Side-chain replacements in a minibinder for a CHRD domain-containing protein

The target, a CHRD domain-containing protein from Micrococcales: MKSHAFRTAAVATAIISLLGITAPAEAKPGAAPAIPLNTGQEVGPVHTGAGGSFTYTIDDDELCYTLTVRDLSAPAMAAHIHLASRNVAGGVVIPLEVDSGTDWTIDTCTTEDSAVLAAIESNPGDYYVNVHNADFPGGEVRGQLK

The starting binder, 75 residues long: QNESREEFLEDMLQQAERIMRKYGIRSEKLREYFEEFKAFLQKVEQEPEGSPDQIEAMKKMFKAFNKMLRVARNQ

Here is the predicted structure of the unmutated complex.
């Protein structure tokens, strides 16, 4: 029996040496959790099949984000980050870009007030993304930040 | 529902009015965008629901509101 595969312990020593190369040269930006956008998070009754997702990163005065929507009942007119807790409607804080149509993805960055972005980073649960259209001026899909 | 839509439009107007109280004296551009916002909000309220004219007014209302936010951020 070549149970001298206890040489796997020697291989383990070599593994430590080999894995030293896998140390990241630089930290990746912190991953913001994917935020689901759906009709169920809207305060008013919305009963469509629309959905989407939102991800974002903040660096000082720069907000970068990916906003995806699918199956909107009407073409988007506006999207924003709003200030309110879950199940509450709140005022607009940051305008977001939209594309034409009912299914799209926007991936972009915008310069904002650094104090506003710091507030969002500190208490993301106090903010939500909302996408507005003619059928639902108050919003068709919503997602609370986290 | 109609009340949900009307409540949203009223909340937008109240926010626009708060922005004007804070920054409106010092910015002619902000005052111009506020008048545009109010004009298009009024058209949204006047036009039949879902009509092409209401939809166009609603797009312009949102654009004017977003311009107000951008000007206010630069104050």
């Amino acid at each position: 029996m070549k149970s001298h595969a206890f040489r796997t312990a020697a291989v383990a020593t070599a593994i430590i040496s080999l894995l030293g190369i896998t140390a990241p040269a630089e930290a990746k930006p912190g991953a913001a959790p994917a935020i689901p956008l759906n009709t169920g998070q809207e305060v008013g009754p919305v009963h469509t099949g629309a959905g989407g997702s939102f991800t974002y990163t903040i660096d000082d005065d720069e907000l970068c984000y990916t906003l995806t929507v699918r199956d909107l009942s009407a073409p988007a007119m506006a999207a924003h980050i709003h200030l309110a807790s879950r199940n509450v409607a709140g005022g607009v804080v940051i305008p977001l870009e939209v594309d034409s149509g009912t299914d799209w993805t926007i991936d972009t960055c915008t310069t904002e007030d650094s104090a506003v972005l710091a507030a969002i980073e500190s208490n993301p649960g106090d903010y939500y993304v909302n996408v507005h259209n003619a059928d639902f001026p108050g919003g068709e899909v919503r997602g609370q930040l986290k | 529902q109609n009340e949900s839509r009307e409540e949203f439009l009223e909340d937008m107007l109240q926010q626009a009015e708060r922005i004007m109280r804070k920054y409106g004296i010092r910015s002619e551009k902000l005052r111009e965008y506020f008048e545009e916002f109010k004009a298009f909000l009024q058209k949204v309220e006047q036009e039949p629901e879902g009509s092409p004219d209401q939809i166009e007014a609603m797009k312009k209302m949102f654009k004017a509101f977003n311009k107000m936010l951008r000007v206010a951020r630069n104050q």

The site combines target strand residues, including M77, A78, H80, V93, P95 and H132, with loop residues such as G91, V92, A134, P137 and G138. The binder meets it with helices 1 and 3. All structures and binding outcomes here come from computational prediction, not measurement. Each round makes replacements in the best binder so far, called the parent, and is compared with it.

Round 1. Q: What does R5F/M58L do to the starting binder? A: Predicted affinity decreases sharply, and the parent stays. In helix 1, F5 rests on target P137 as R5 does. In helix 3, M58 spans target M77, A134 and P137, whereas L58 misses A134. The shorter, branched leucine may fill this patch less well, though losing the arginine could also matter.

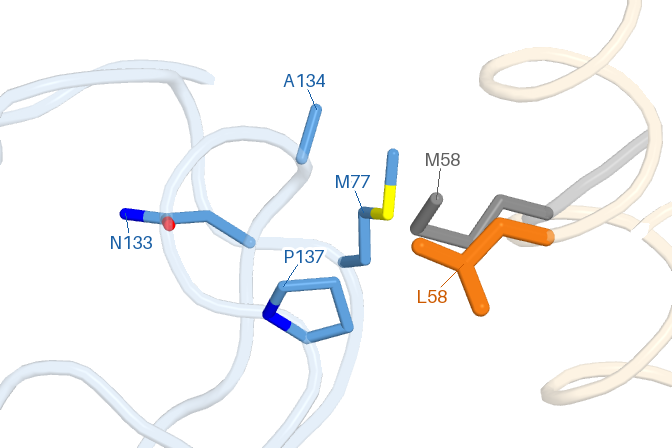
M58L beside target M77, N133, A134 and P137, with the old side chain gray, the new one orange and target residues blue. Here and below, any dashes link polar atoms that lie close in one sampled model; the text counts only contacts that most of the models share.

Round 2. Q: How does F8M/R70H fare? A: It is predicted to be strongly deleterious and is dropped. The ring of F8, in helix 1, lies against target H132, P137 and G138, and methionine keeps only the last two. In helix 3, H70 gives up the arginine's faint contact with target P95. A flat aromatic face plausibly suits H132 better than a flexible chain does.

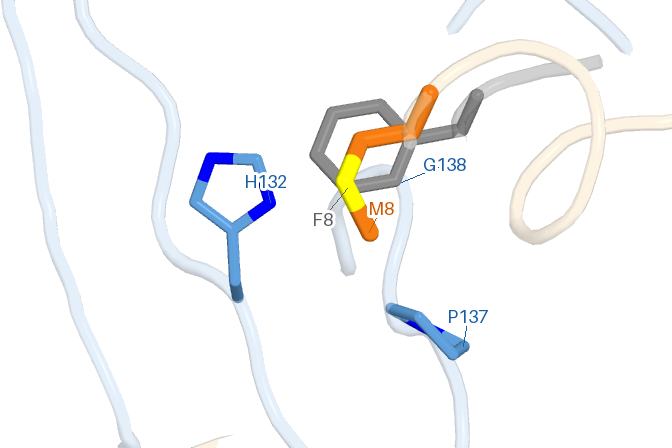
F8M with target H132, P137 and G138.

Round 3. Q: What follows from I55L/F65Y, both in helix 3? A: A large decrease in predicted affinity leaves the parent in place. L55 keeps target M77 but loses the isoleucine's contact with A134. Y65 sits against target V92 just as F65 does. Its added hydroxyl may be unwelcome in nonpolar surroundings, but the contacts do little to explain so large a loss.

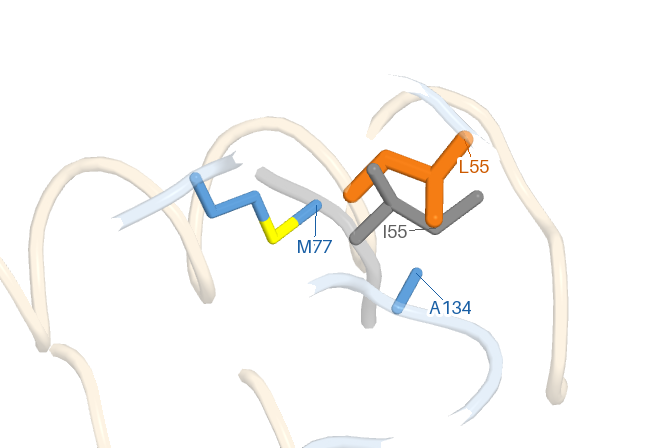
I55L with target M77 and A134.

Round 4. Q: And if the pair is F65Q/R70L? A: Predicted affinity decreases steeply, so neither is kept. Q65 only brushes target H80 and V92, and L70 has no stable contact in place of the arginine's light touch on P95. The binder shifts, and its N66 loses a hydrogen bond to target H80. The hydrophobic ring at 65 may help seat the helix.

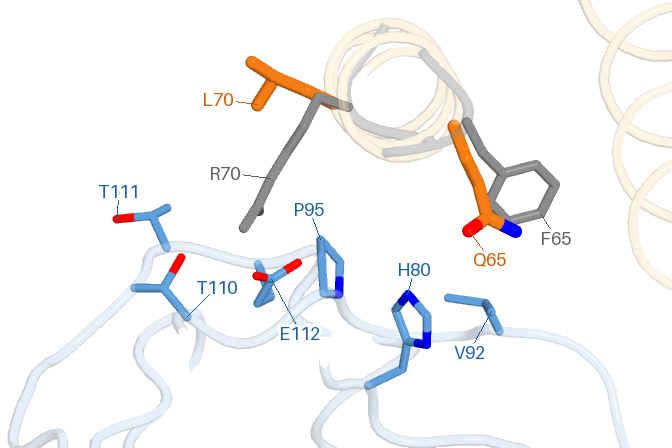
F65Q/R70L with target H80, V92, P95 and T110 to E112.

Round 5. Q: What is the effect of S4E/N66D? A: Predicted affinity increases, and this design becomes the parent. Near the start of helix 1, E4 reaches target P45, where serine had no lasting contact. In helix 3, D66 keeps the asparagine's hydrogen bond to target H80 and its packing against P95. A carboxylate of the same size may accept that bond more strongly, though either replacement could supply the gain.

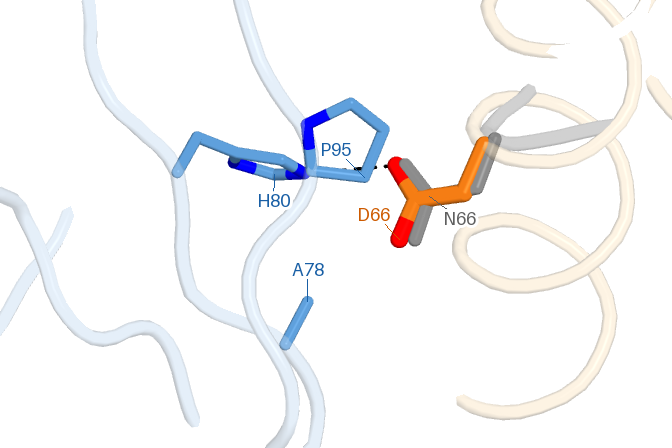
N66D with target A78, H80 and P95.

Round 6. Q: How does I55K/L69M, in helix 3, compare with the new parent? A: It is predicted to be beneficial, and both replacements are carried forward. In the parent I55 touches only target M77, whereas K55 lies against A134. M69 retains the leucine's contacts with target V92 and P95 and adds V93. Its longer, flexible chain may follow this hydrophobic surface more closely, but the two effects are not separated.

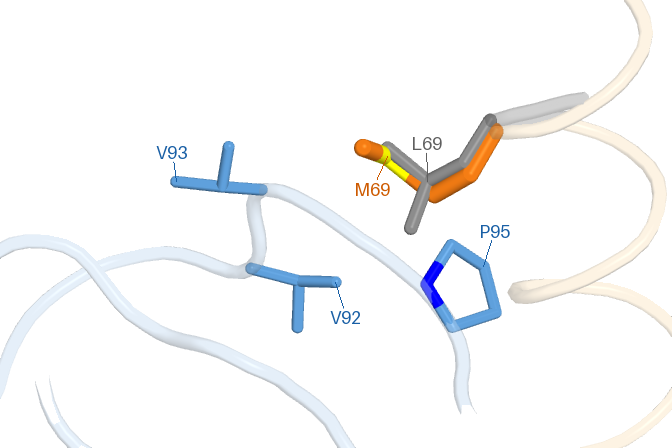
L69M with target V92, V93 and P95.

Round 7. Q: What happens with E4I/K55R? A: Predicted affinity is essentially unchanged, so the parent is retained. I4 only grazes target G44 and P45, giving up the glutamate's packing on P45. R55 stays against target A134 and adds a salt bridge to D135. The two effects may cancel, or both may be minor, as surface salt bridges often are.

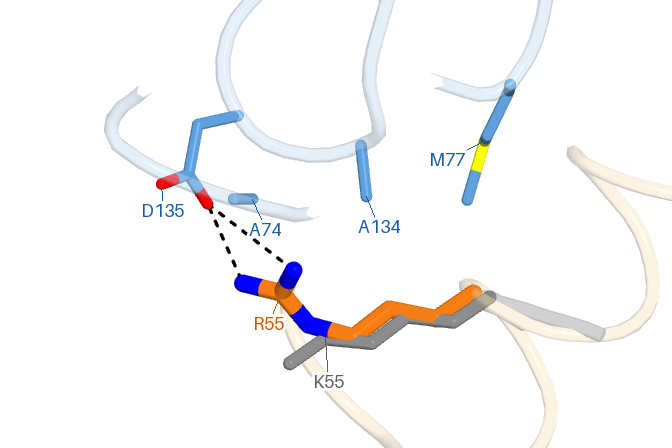
K55R with target A74, M77, A134 and D135.

Round 8. Q: Where does F8S/Q15V, in helix 1, lead? A: The pair is predicted to be highly deleterious and is set aside. S8 trades the ring's packing on target H132, P137 and G138 for hydrogen bonding to the backbone of the latter two. Q15 lies along target G91 and V92 and bonds to the V92 backbone, whereas valine, with no polar side-chain group, scarcely reaches G91. The new polar contacts apparently cannot repay these losses.

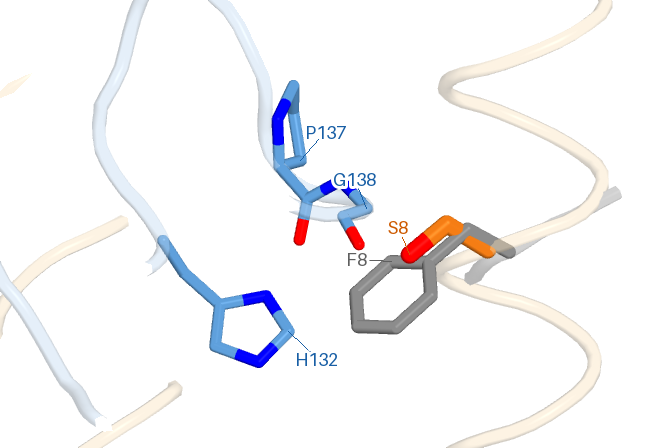
F8S with target H132, P137 and G138.

Round 9. Q: What comes of Q15W/D66H? A: Predicted affinity decreases greatly, and the parent stands. W15 keeps the V92 packing and backbone hydrogen bond but loses target G91. H66 still bonds to target H80 and touches P95, and now also packs against A78 and H80. Elsewhere, binder F62 loses target P137 and binder R70 loses its packing on P95. The bulkier rings may disturb their neighbors' fit, and the negative charge at 66 is gone.

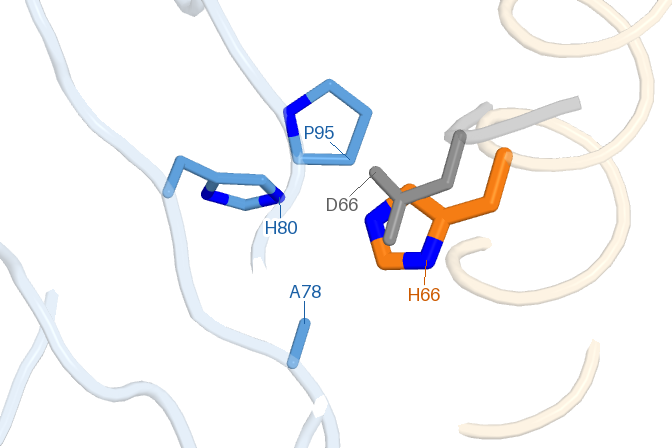
D66H with target A78, H80 and P95.

Round 10. Q: How does the binder respond to Q15S/R70M? A: Its predicted affinity decreases markedly, and the pair is discarded. Serine seems too short to reach target G91 and V92, and the backbone hydrogen bond disappears. In this parent, R70 packs against target P95 and forms a salt bridge with E97. Uncharged M70 cannot make that bridge and only skims P95.

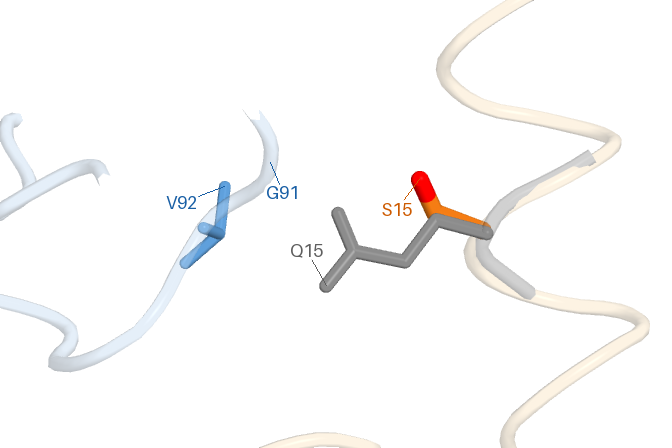
Q15S with target G91 and V92.

Round 11. Q: What about F65I/R73H, in helix 3? A: The predicted effect is strongly deleterious, so the parent continues. I65 loses the ring's contact with target V92, suggesting that hydrophobicity without reach is insufficient. The parent's R73 bonds to the backbone of target T111 and both packs and forms a salt bridge with E112. H73 instead hydrogen-bonds to E112 and the V93 backbone, probably a poor exchange for a charged pair.

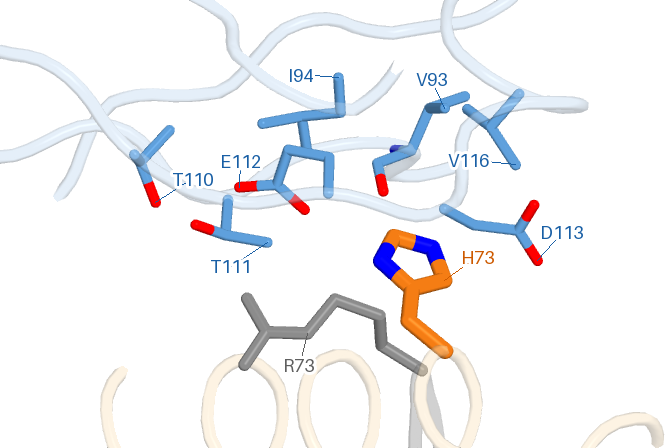
R73H with target V93, T111, E112 and neighboring residues.

Round 12. Q: What does K59V/D66E do in helix 3? A: Predicted affinity decreases by a wide margin, and neither is adopted. V59 touches target M77 as the lysine does. E66 keeps the charge, the H80 hydrogen bond and the P95 contact, and adds packing on H80, but binder F62 loses target P137. The extra methylene may displace the helix, although valine, a poor helix former, could contribute.

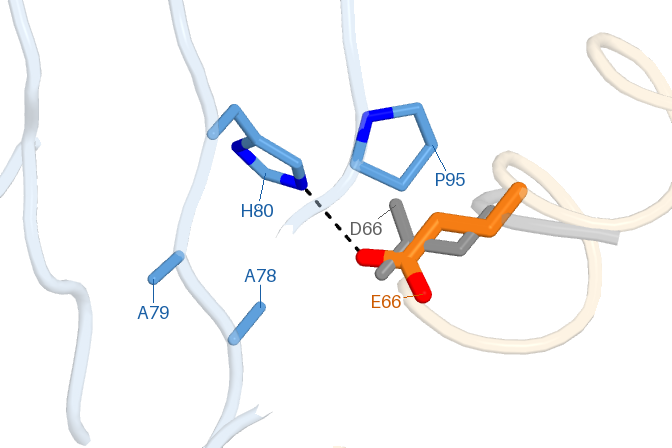
D66E with target A78, A79, H80 and P95.

Round 13. Q: What results from M20L/K59A? A: The pair is predicted to be neutral, and the parent is kept. Position 20, in helix 1, makes no steady target contact as either methionine or leucine. A59 still touches target M77, suggesting that the lysine's length and charge add little there.

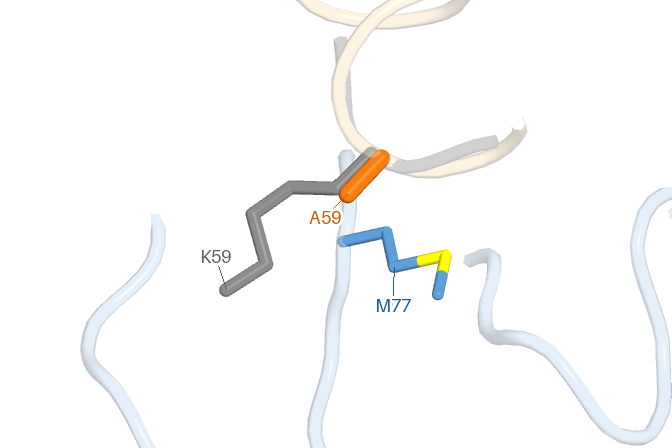
K59A with target M77.

Round 14. Q: How does F8T/R73Y turn out? A: Predicted affinity decreases, and the pair is not taken up. T8 retains target P137 and G138 but misses H132. Y73 gives up T111 and E112 for glancing contacts with target V92, V93 and D113, and binder M69 loses V93. Binder R70 gains a salt bridge to E112 and a hydrogen bond to the P95 backbone, which may cushion the loss.

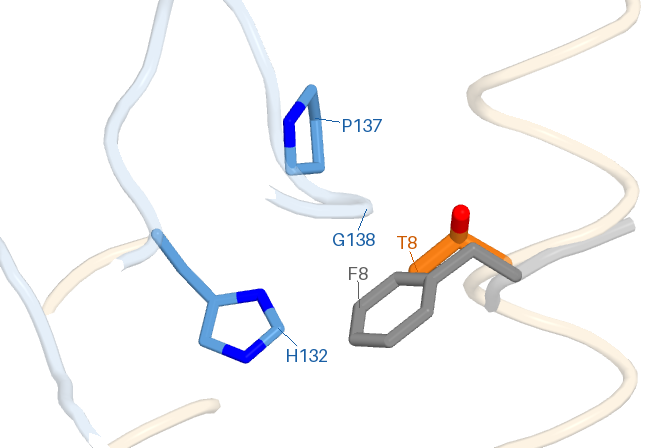
F8T with target H132, P137 and G138.

Round 15. Q: What is the outcome of R5W/K55V? A: It is predicted to be deleterious, leaving the parent as it is. W5 rests on target P137 and V55 on A134, just as the old side chains do, so the contacts do not explain the decrease. Both pairs that put an aromatic ring at position 5 fare worse, which tentatively favors arginine.

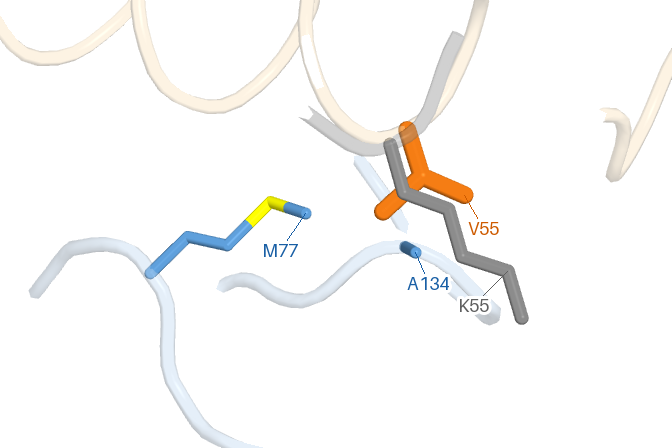
K55V with target M77 and A134.

Round 16. Q: What does Q54E/K55I do in helix 3? A: Predicted affinity stays about level, and the parent remains. Neither residue at 54 holds a target contact. I55 takes over the lysine's place against target A134, while binder M58 loses its own contact there. Since restoring isoleucine appears to cost little, L69M is the likelier source of the gain in round 6, though no variant tests it alone.

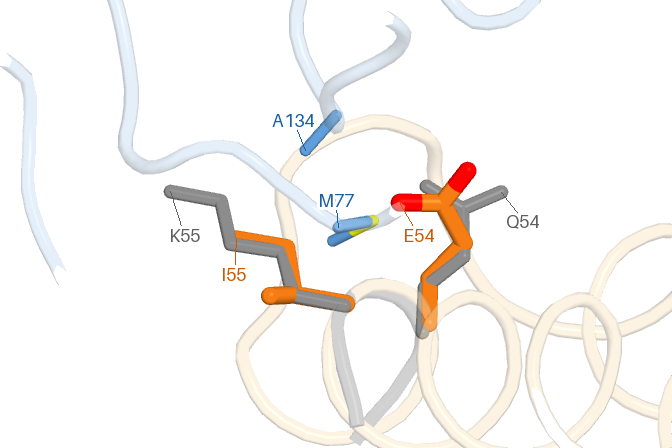
Q54E/K55I with target M77 and A134.

The best design is the one from round 6, S4E/I55K/N66D/L69M, which has higher predicted affinity than the start and a confidently modelled interface.

Its sequence: QNEEREEFLEDMLQQAERIMRKYGIRSEKLREYFEEFKAFLQKVEQEPEGSPDQKEAMKKMFKAFDKMMRVARNQ

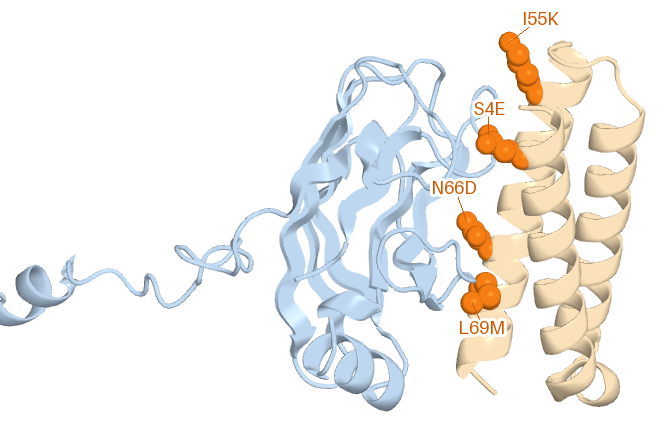
The final complex, with the target pale blue, the binder pale orange and side chains that differ from the start as orange spheres.

What does this target want from a binder? Replacements come in pairs, so preferences at single positions are inferences. The predictions favor a hydrophobic center: binder F8 against target H132, P137 and G138, M58 across M77, A134 and P137, F65 on V92, and M69 along V92, V93 and P95. Binder F62, never replaced, spans target M77, A78, H80, H132 and P137.

Around that center, they favor polar side chains of the right length: binder Q15 for the target's V92 backbone, D66 for H80, and arginines at 70 and 73 for E97 and E112. Binder positions 4, 20, 54, 55 and 59 each accept at least one alternative with little predicted change.

The predictions argue against nonaromatic residues at 8, aromatic ones at 5, larger ones at 66, replacing Q15 or F65, and removing the positive charge at 70 or 73. An added contact or a preserved hydrogen bond is not enough to ensure a predicted gain, particularly when neighboring side chains lose their hold.